Scientist: The target is a BLUF domain-containing protein from Vibrio.

Target sequence: MFLVRLIYASTVCDNLTQNDIEELLSISKKNNASVGVTGLLLFSQDYFLQCLEGSRSQVNAIYQHILNDRRHKKVILLEYTEVAEREFGEWSMGYVPNIELTSPVNLRYSSSKHFDPYNMSGESAHKLLVHLRKVVNIA

Starting minibinder: DAEKLFKKLLGAAFRLFNAKRSGDKKEIKEAKKEFKKLAKELKKYKSNYPFAFLNVSDDDIVVAIDFSFSQ

Computed backbone of the complex, before any changes:
């Protein structure tokens, strides 16, 4: 059995609520427990950026649901590749409640000081997510 | 507990998002103050969280949610 990694970006829909995000988090947690899909979800006022890792069939099925989900607009695929091992397979310790992951971090992976995943290559988005996973672990 | 505090932090983030959309400078300032206060309280919990709050710039909050196996 082999694993795939899928990275996509999208635009937050108009009038997204806190409940909408809590529902998305609940769905992600259920998919982890039921079909072994792991990853990292970033969102801001304007954008989603998500990495999904798991079996080809399960990742493809989840991506199809995302494409039809009203909370996501203008979905673009940044990366889809086979991987030898998960990078997001184990929860790593930590929290980052007040640390500014600053303009230098965004400029390291994009041409913008601001978080805008539409201006990132798939490789840059992947490395950003791996970097953020590492700094979240520092406690 | 940490999950209850996370929901409060998420609410504060949305308060800030809404204030920015309306352009209400007073509400923006108050929402940032509330977010920072709640984030300081979360620092007191030395436990594993499936989530993190990131501040990418003075104007943005980015939320990161890790849904890996070790939850």
């Amino acid at each position: 059995m082999f694993l795939v990694r899928l990275i996509y970006a999208s635009t937050v829909c108009d009038n997204l609520t806190q409940n909408d995000i809590e529902e998305l988090l609940s769905i992600s947690k259920k998919n982890n427990a039921s079909v072994g899909v792991t990853g990292l979800l970033l969102f801001s006022q304007d954008y989603f950026l998500q990495c999904l890792e798991g079996s080809r069939s399960q990742v493809n099925a989840i991506y199809q649901h995302i494409l039809n989900d009203r909370r996501h607009k203008k979905v673009i695929l940044l990366e889809y590749t086979e991987v030898a091992e998960r990078e997001f397979g184990e929860w790593s310790m930590g929290y980052v409640p007040n640390i500014e992951l600053t303009s230098p971090v965004n400029l390291r992976y994009s041409s913008s000081k601001h978080f805008d995943p539409y201006n990132m290559s798939g490789e840059s988005a992947h490395k950003l997510l791996v970097h953020l996973r590492k700094v979240v672990n520092i406690a | 507990d940490a999950e209850k505090l996370f929901k409060k932090l998420l609410g504060a983030a949305f308060r800030l998002f809404n204030a920015k959309r309306s352009g209400d400078k007073k509400e923006i300032k108050e929402a940032k103050k509330e977010f920072k206060k709640l984030a300081k309280e979360l620092k007191k919990y030395k436990s594993n969280y499936p989530f993190a709050f990131l501040n990418v710039s003075d104007d943005d909050i980015v939320v990161a949610i890790d849904f890996s196996f070790s939850q």

Colleague: All structures and outcomes here come from computer predictions, not measurements, and real binding may differ.

Scientist: The first step pairs F6→I in the binder's first helix with A64→E in its second strand. F6 rests on target L25, and A64 on target L42. What happens?

Colleague: The pair is predicted to impair binding severely. I6 has no lasting contact, while E64 lies against target L40 and L42. A charge among leucines could be costly, as could losing the aromatic ring; their effects can't be separated.

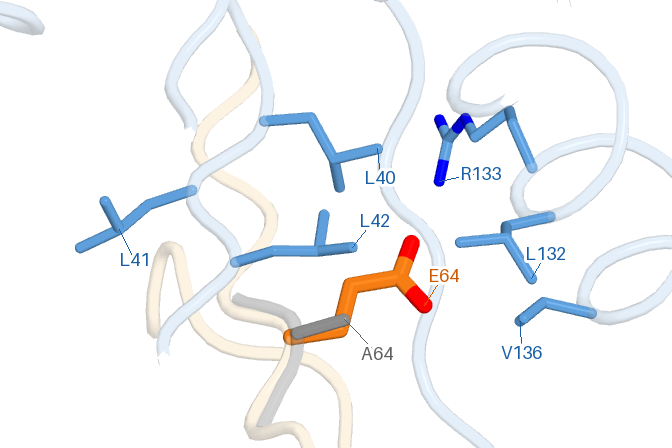
A64→E near target L40 and L42, with the old side chain gray, the new one orange and target residues blue. Only one of the repeated predictions is pictured each time, with dashes for its possible hydrogen bonds; the text goes by what most predictions agree on, which may be fewer bonds.

Scientist: Back on the starting design, what about V63→A with S70→N? Strand residue V63 packs against target F43 and hydrogen-bonds to its backbone; S70, in the tail, touches target W91.

Colleague: They are predicted to impair binding. A63 keeps both interactions, N70 touches target E90 instead, and binder D66 loses its salt bridge to target R133. Alanine may cover F43 less well, though either mutation could be responsible.

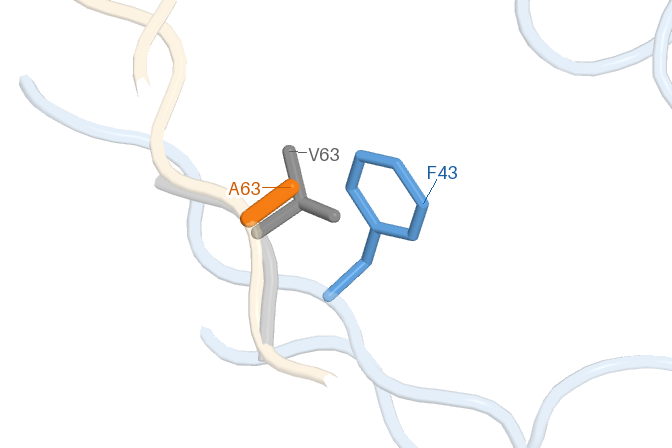
V63→A beside target F43.

Scientist: And F67→V? This strand residue touches target S28, T38 through L41, Q50 and L52, and its backbone bonds to G39 and N32.

Colleague: Predicted binding is about the same, so the parent stays. V67 packs only against target G39 and L40 but keeps both hydrogen bonds, suggesting that the backbone matters more here than the ring.

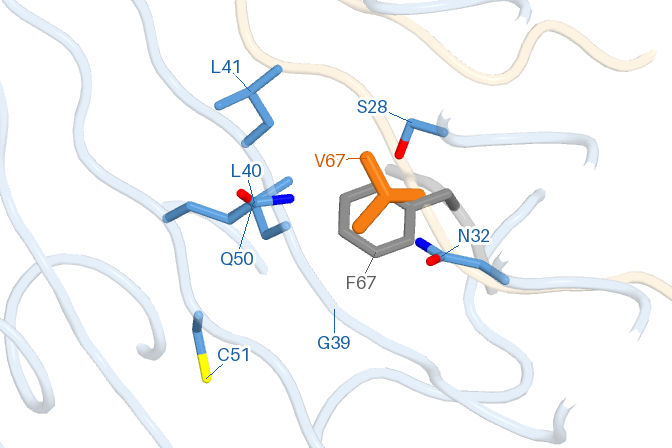
F67→V near target N32, G39 and L40.

Scientist: In the first helix, K7 makes a backbone hydrogen bond to target Q18. What does K7→Y do?

Colleague: It leaves predicted binding essentially unchanged and isn't kept. Tyrosine preserves that bond, which needs no particular side chain, and adds contact with target E22 to no evident benefit.

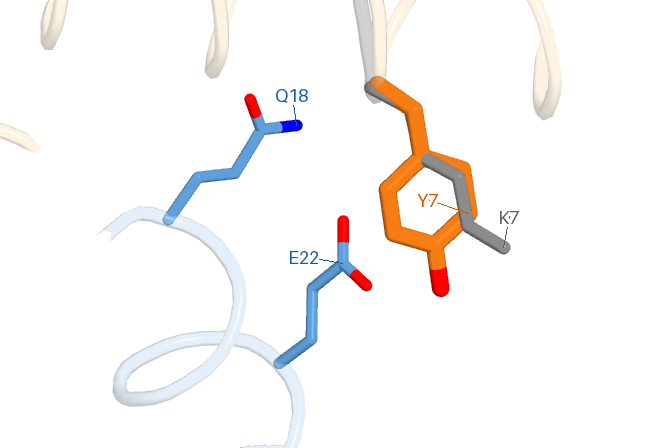
K7→Y with target Q18 and E22.

Scientist: Binder L42, in the second helix, has no stable contact with the target. How about L42→Q?

Colleague: Binding is predicted to stay level, and the parent stands. Glutamine only grazes target V96 and P97, so the position is probably peripheral enough to tolerate a polar group.

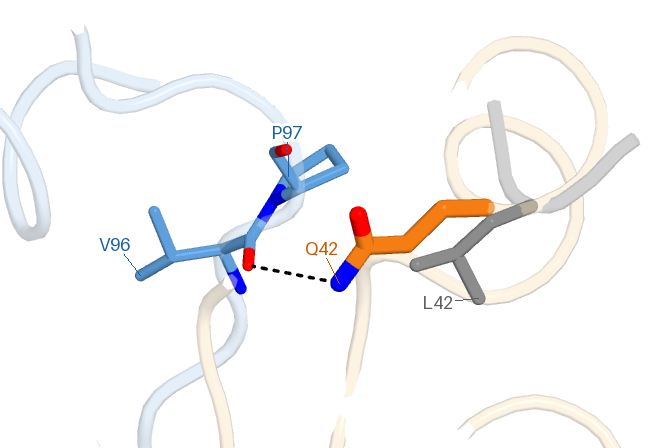
Binder L42→Q near target V96 and P97.

Scientist: Suppose F17→Q comes with V63→L. F17, in the first helix, lies against target S44 and Q45, and V63 against F43.

Colleague: That is predicted to impair binding greatly. Q17 touches only Q45, while L63 keeps its contacts with F43. The helix loses an aromatic surface, and leucine favors strands less than valine does; either might contribute.

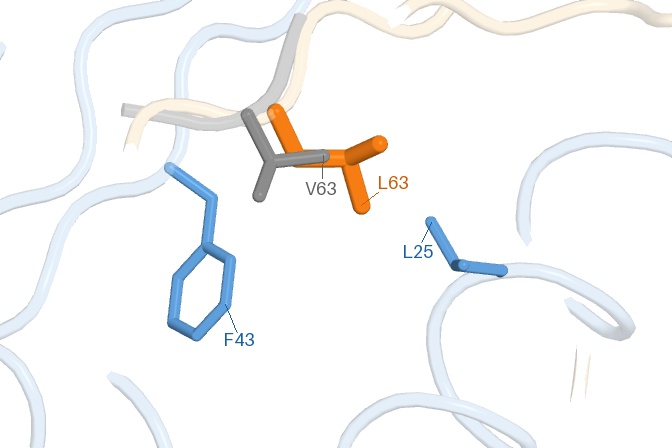
V63→L with target L25 and F43.

Scientist: What about L54→K, in the first strand, where leucine packs against target L132?

Colleague: The mutation is predicted to impair binding. Lysine gives up L132 and merely brushes target E100, and binder F67 and F69 each lose a hydrogen bond. A hydrophobic contact seems more useful here than a nearby opposite charge.

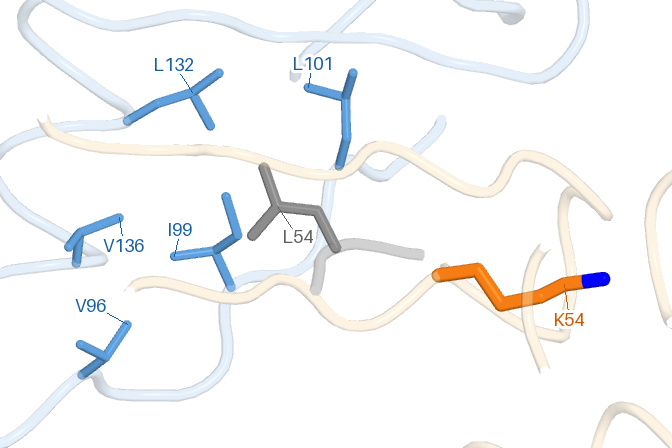
L54→K among target I99, L101 and L132.

Scientist: D60, in the second strand, just reaches target H114 and F115. What comes of D60→E?

Colleague: It is predicted to improve binding and becomes the parent. E60 hydrogen-bonds to H114, probably because one extra methylene brings the carboxylate within reach. The binder's second helix also gains contacts with target Y95, while binder F67 sheds some packing.

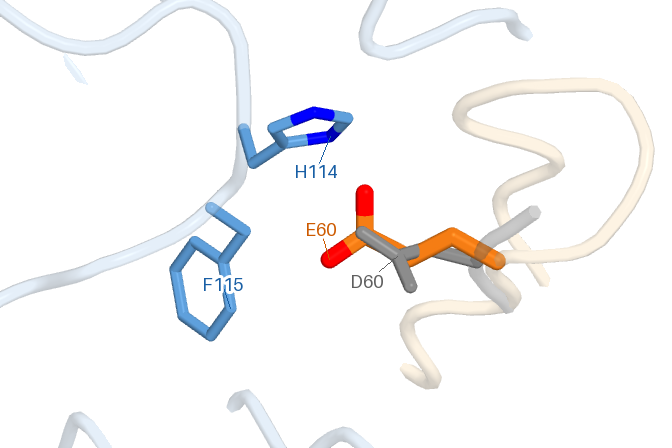
D60→E beside target H114 and F115.

Scientist: On that parent, take V63→P, at the residue whose backbone pairs with target F43.

Colleague: Proline is predicted to impair binding drastically, leaving no reliable bound arrangement. It lacks an amide hydrogen and restricts the backbone, so it likely disrupts the pairing between binder and target strands.

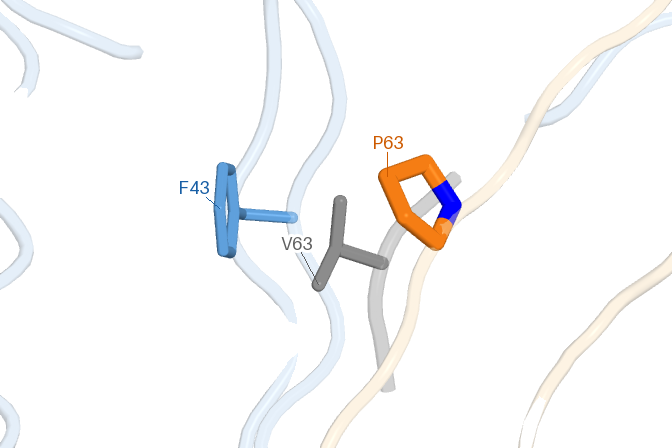
V63→P overlaid on the parent's pose, beside target F43.

Scientist: And V63→L with Q71→V? V63 sits on target F43, while the terminal Q71 skims target E90 and W91.

Colleague: Together they are predicted to impair binding. V71 has no persistent contact. L63 still meets F43, but binder L10 no longer does. Leucine may crowd that shared surface, though the tail mutation could also matter.

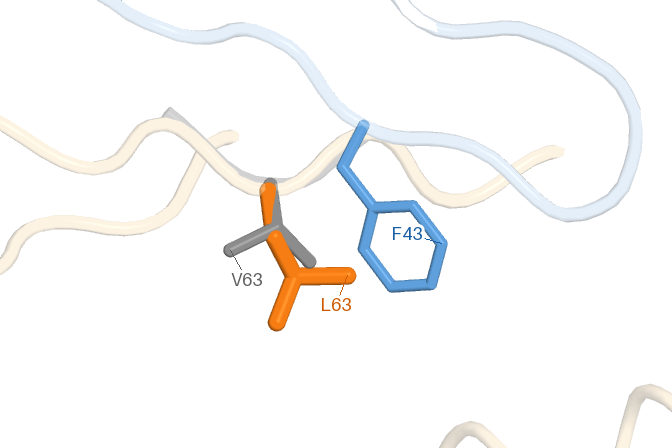
V63→L against target F43.

Scientist: What if E60→W replaces the glutamate that bonds to target H114?

Colleague: It is predicted to impair binding heavily. The binder shifts, with W60 against target L42, S44, L101 and F115. Binder I61 now pairs with target F43, and binder V63 with target L41, so the strand has slipped by two residues. The bulky ring apparently finds hydrophobic packing at the expense of the original alignment.

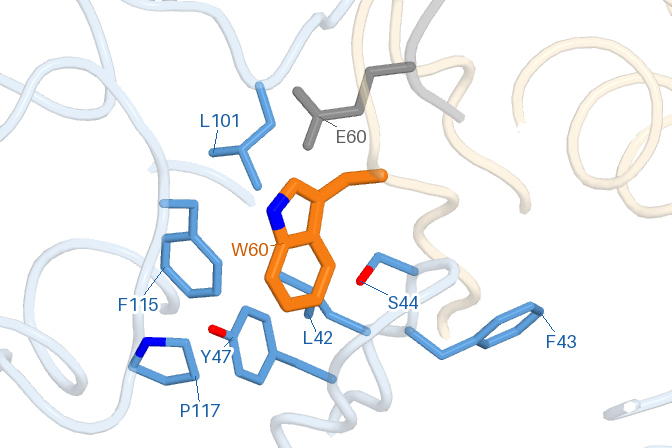
E60→W near target L42, S44, L101 and F115, with the parent overlaid on the new pose.

Scientist: Consider L10→S with F51→E. In the first helix, L10 packs against target Q18, I21 and F43. In the first strand, F51 lightly touches target W91, M93 and V96.

Colleague: These are predicted to impair binding sharply, and no dependable pose emerges. Both swap hydrophobic side chains for polar ones, which could undermine the interface or the binder's own fold.

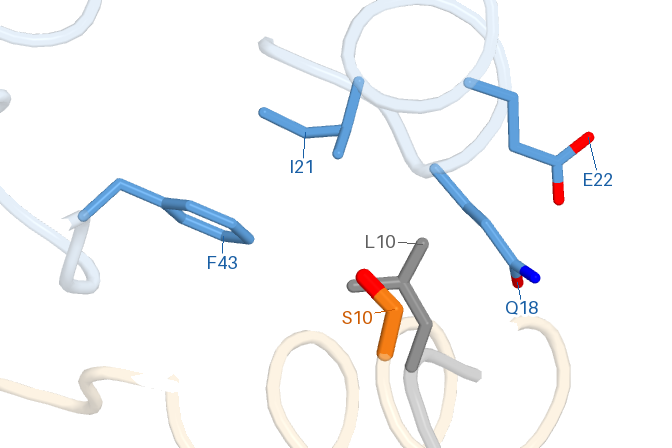
L10→S overlaid on the parent's pose, near target Q18, I21 and F43.

Scientist: How does V63→A fare with S68→N? V63 pairs with target F43. S68, in the tail, bonds to the backbone of target F88 and touches E90 and W91.

Colleague: The combination is predicted to impair binding badly, with no trustworthy placement of the binder. Asparagine may not fit where serine's small hydroxyl does, and alanine removes packing surface, but neither is isolated.

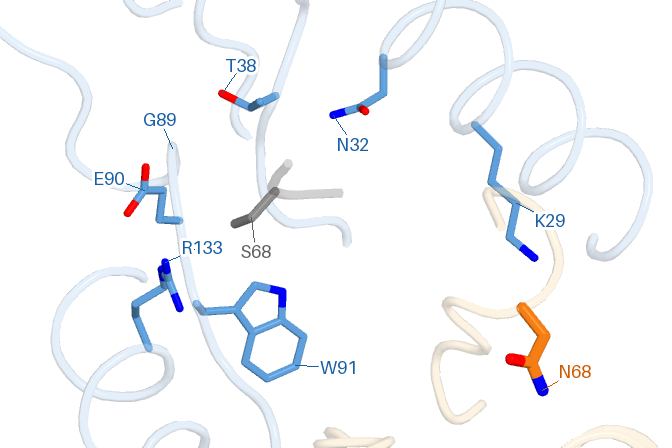
S68→N overlaid on the parent's pose, near target G89, E90 and W91.

Scientist: What about E60→G, again at the partner of target H114?

Colleague: Glycine is predicted to impair binding. It makes no lasting contact, and binder D59 touches H114 instead. With the aspartate and tryptophan results, this suggests that glutamate's reach and hydrogen bond both count.

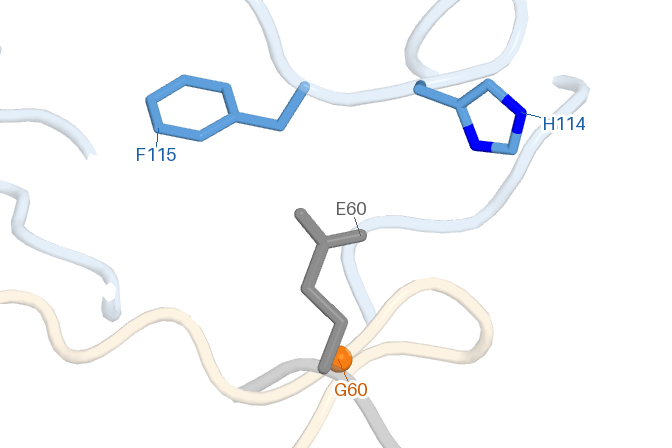
E60→G near target H114 and F115.

Scientist: Next come K7→N and F53→M. K7 bonds through its backbone to target Q18 and touches E22; F53, in the first strand, grazes target I99.

Colleague: The two are predicted to impair binding. N7 keeps the bond but loses E22, and M53 only skims target V96 through I99. Binder A39 and K43 lose hydrogen bonds to target Y95. Asparagine's poor helix preference or the missing ring might contribute.

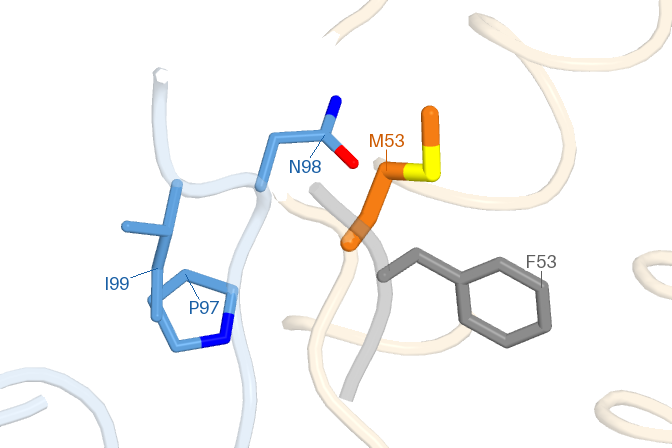
F53→M near target P97, N98 and I99.

Scientist: And I61→T? That second-strand residue makes only glancing contact with target F43, S44 and Q45.

Colleague: It is predicted to impair binding. Threonine has the same faint contacts, so they don't explain the result. Isoleucine may help support the binder's own fold.

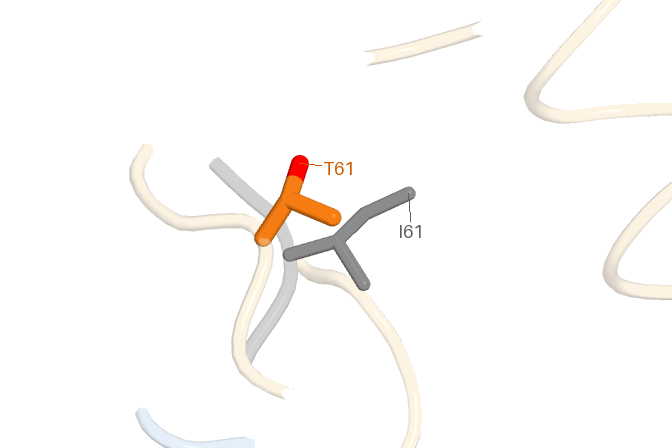
I61→T, with no target residue close enough to be drawn.

Scientist: What do K46→P and S70→N do? K46 is in the loop after the second helix and S70 in the tail, and neither holds a steady target contact in this parent.

Colleague: They are predicted to improve binding, and both are kept. P46 brushes target Y95, while N70 touches target E90 and bonds to the backbone of W91. Proline may stiffen the loop and asparagine may secure the tail. Neither earns the credit alone, especially as S70→N also appeared in an unfavorable pair with V63→A.

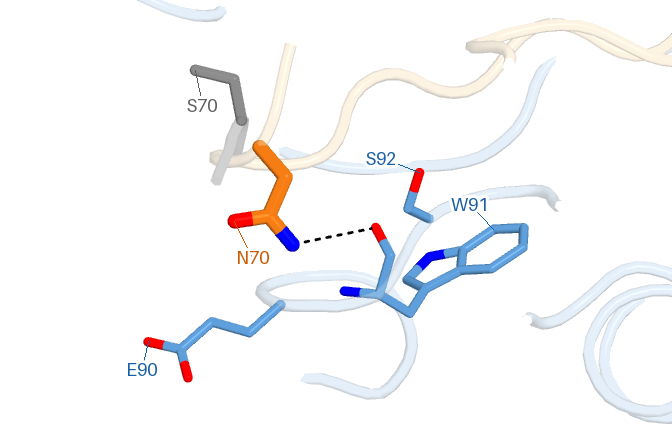
S70→N beside target E90, W91 and S92.

Scientist: Which design is best overall?

Colleague: The one carrying K46→P, D60→E and S70→N. It is predicted to bind far better than the start, with a confidently modelled interface.

Final sequence: DAEKLFKKLLGAAFRLFNAKRSGDKKEIKEAKKEFKKLAKELKKYPSNYPFAFLNVSDDEIVVAIDFSFNQ

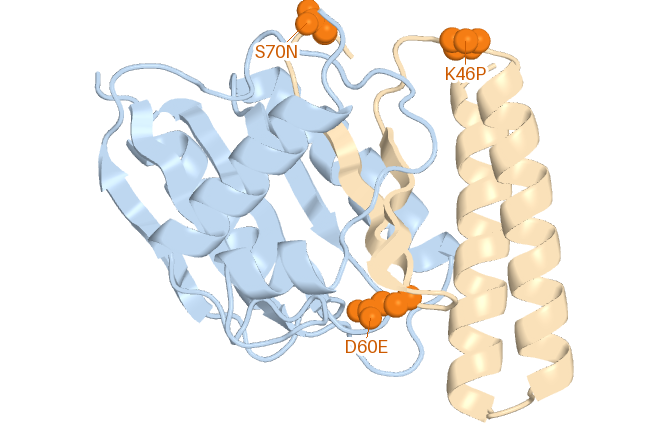
The final complex, with the target pale blue, the binder pale orange and side chains that differ from the start as orange spheres.

Scientist: So what does this target want from a binder?

Colleague: The predictions favor a strand whose backbone, at binder positions 63, 65 and 67, pairs with target F43, L41 and G39. Valine suits 63: proline is strongly disfavored, and alanine and leucine appear only in unfavorable pairs. Position 67 accepts valine as well as phenylalanine. At 60, they favor glutamate reaching target H114 over aspartate, glycine or tryptophan.

They also favor hydrophobic residues around that strand: binder L54 against target L132, I61 despite its faint contacts, and probably the helix face of F6, L10, F14 and F17 over target I21, L25 and their neighbors. P46 and N70 are favored as a pair, with the tail lying along target G89 through W91.

Avoid lysine at 54, threonine at 61 and bulk that shifts the strand's alignment. On evidence from paired mutations only, be wary of polar replacements at 10, 17, 51 and 64, and of enlarging S68.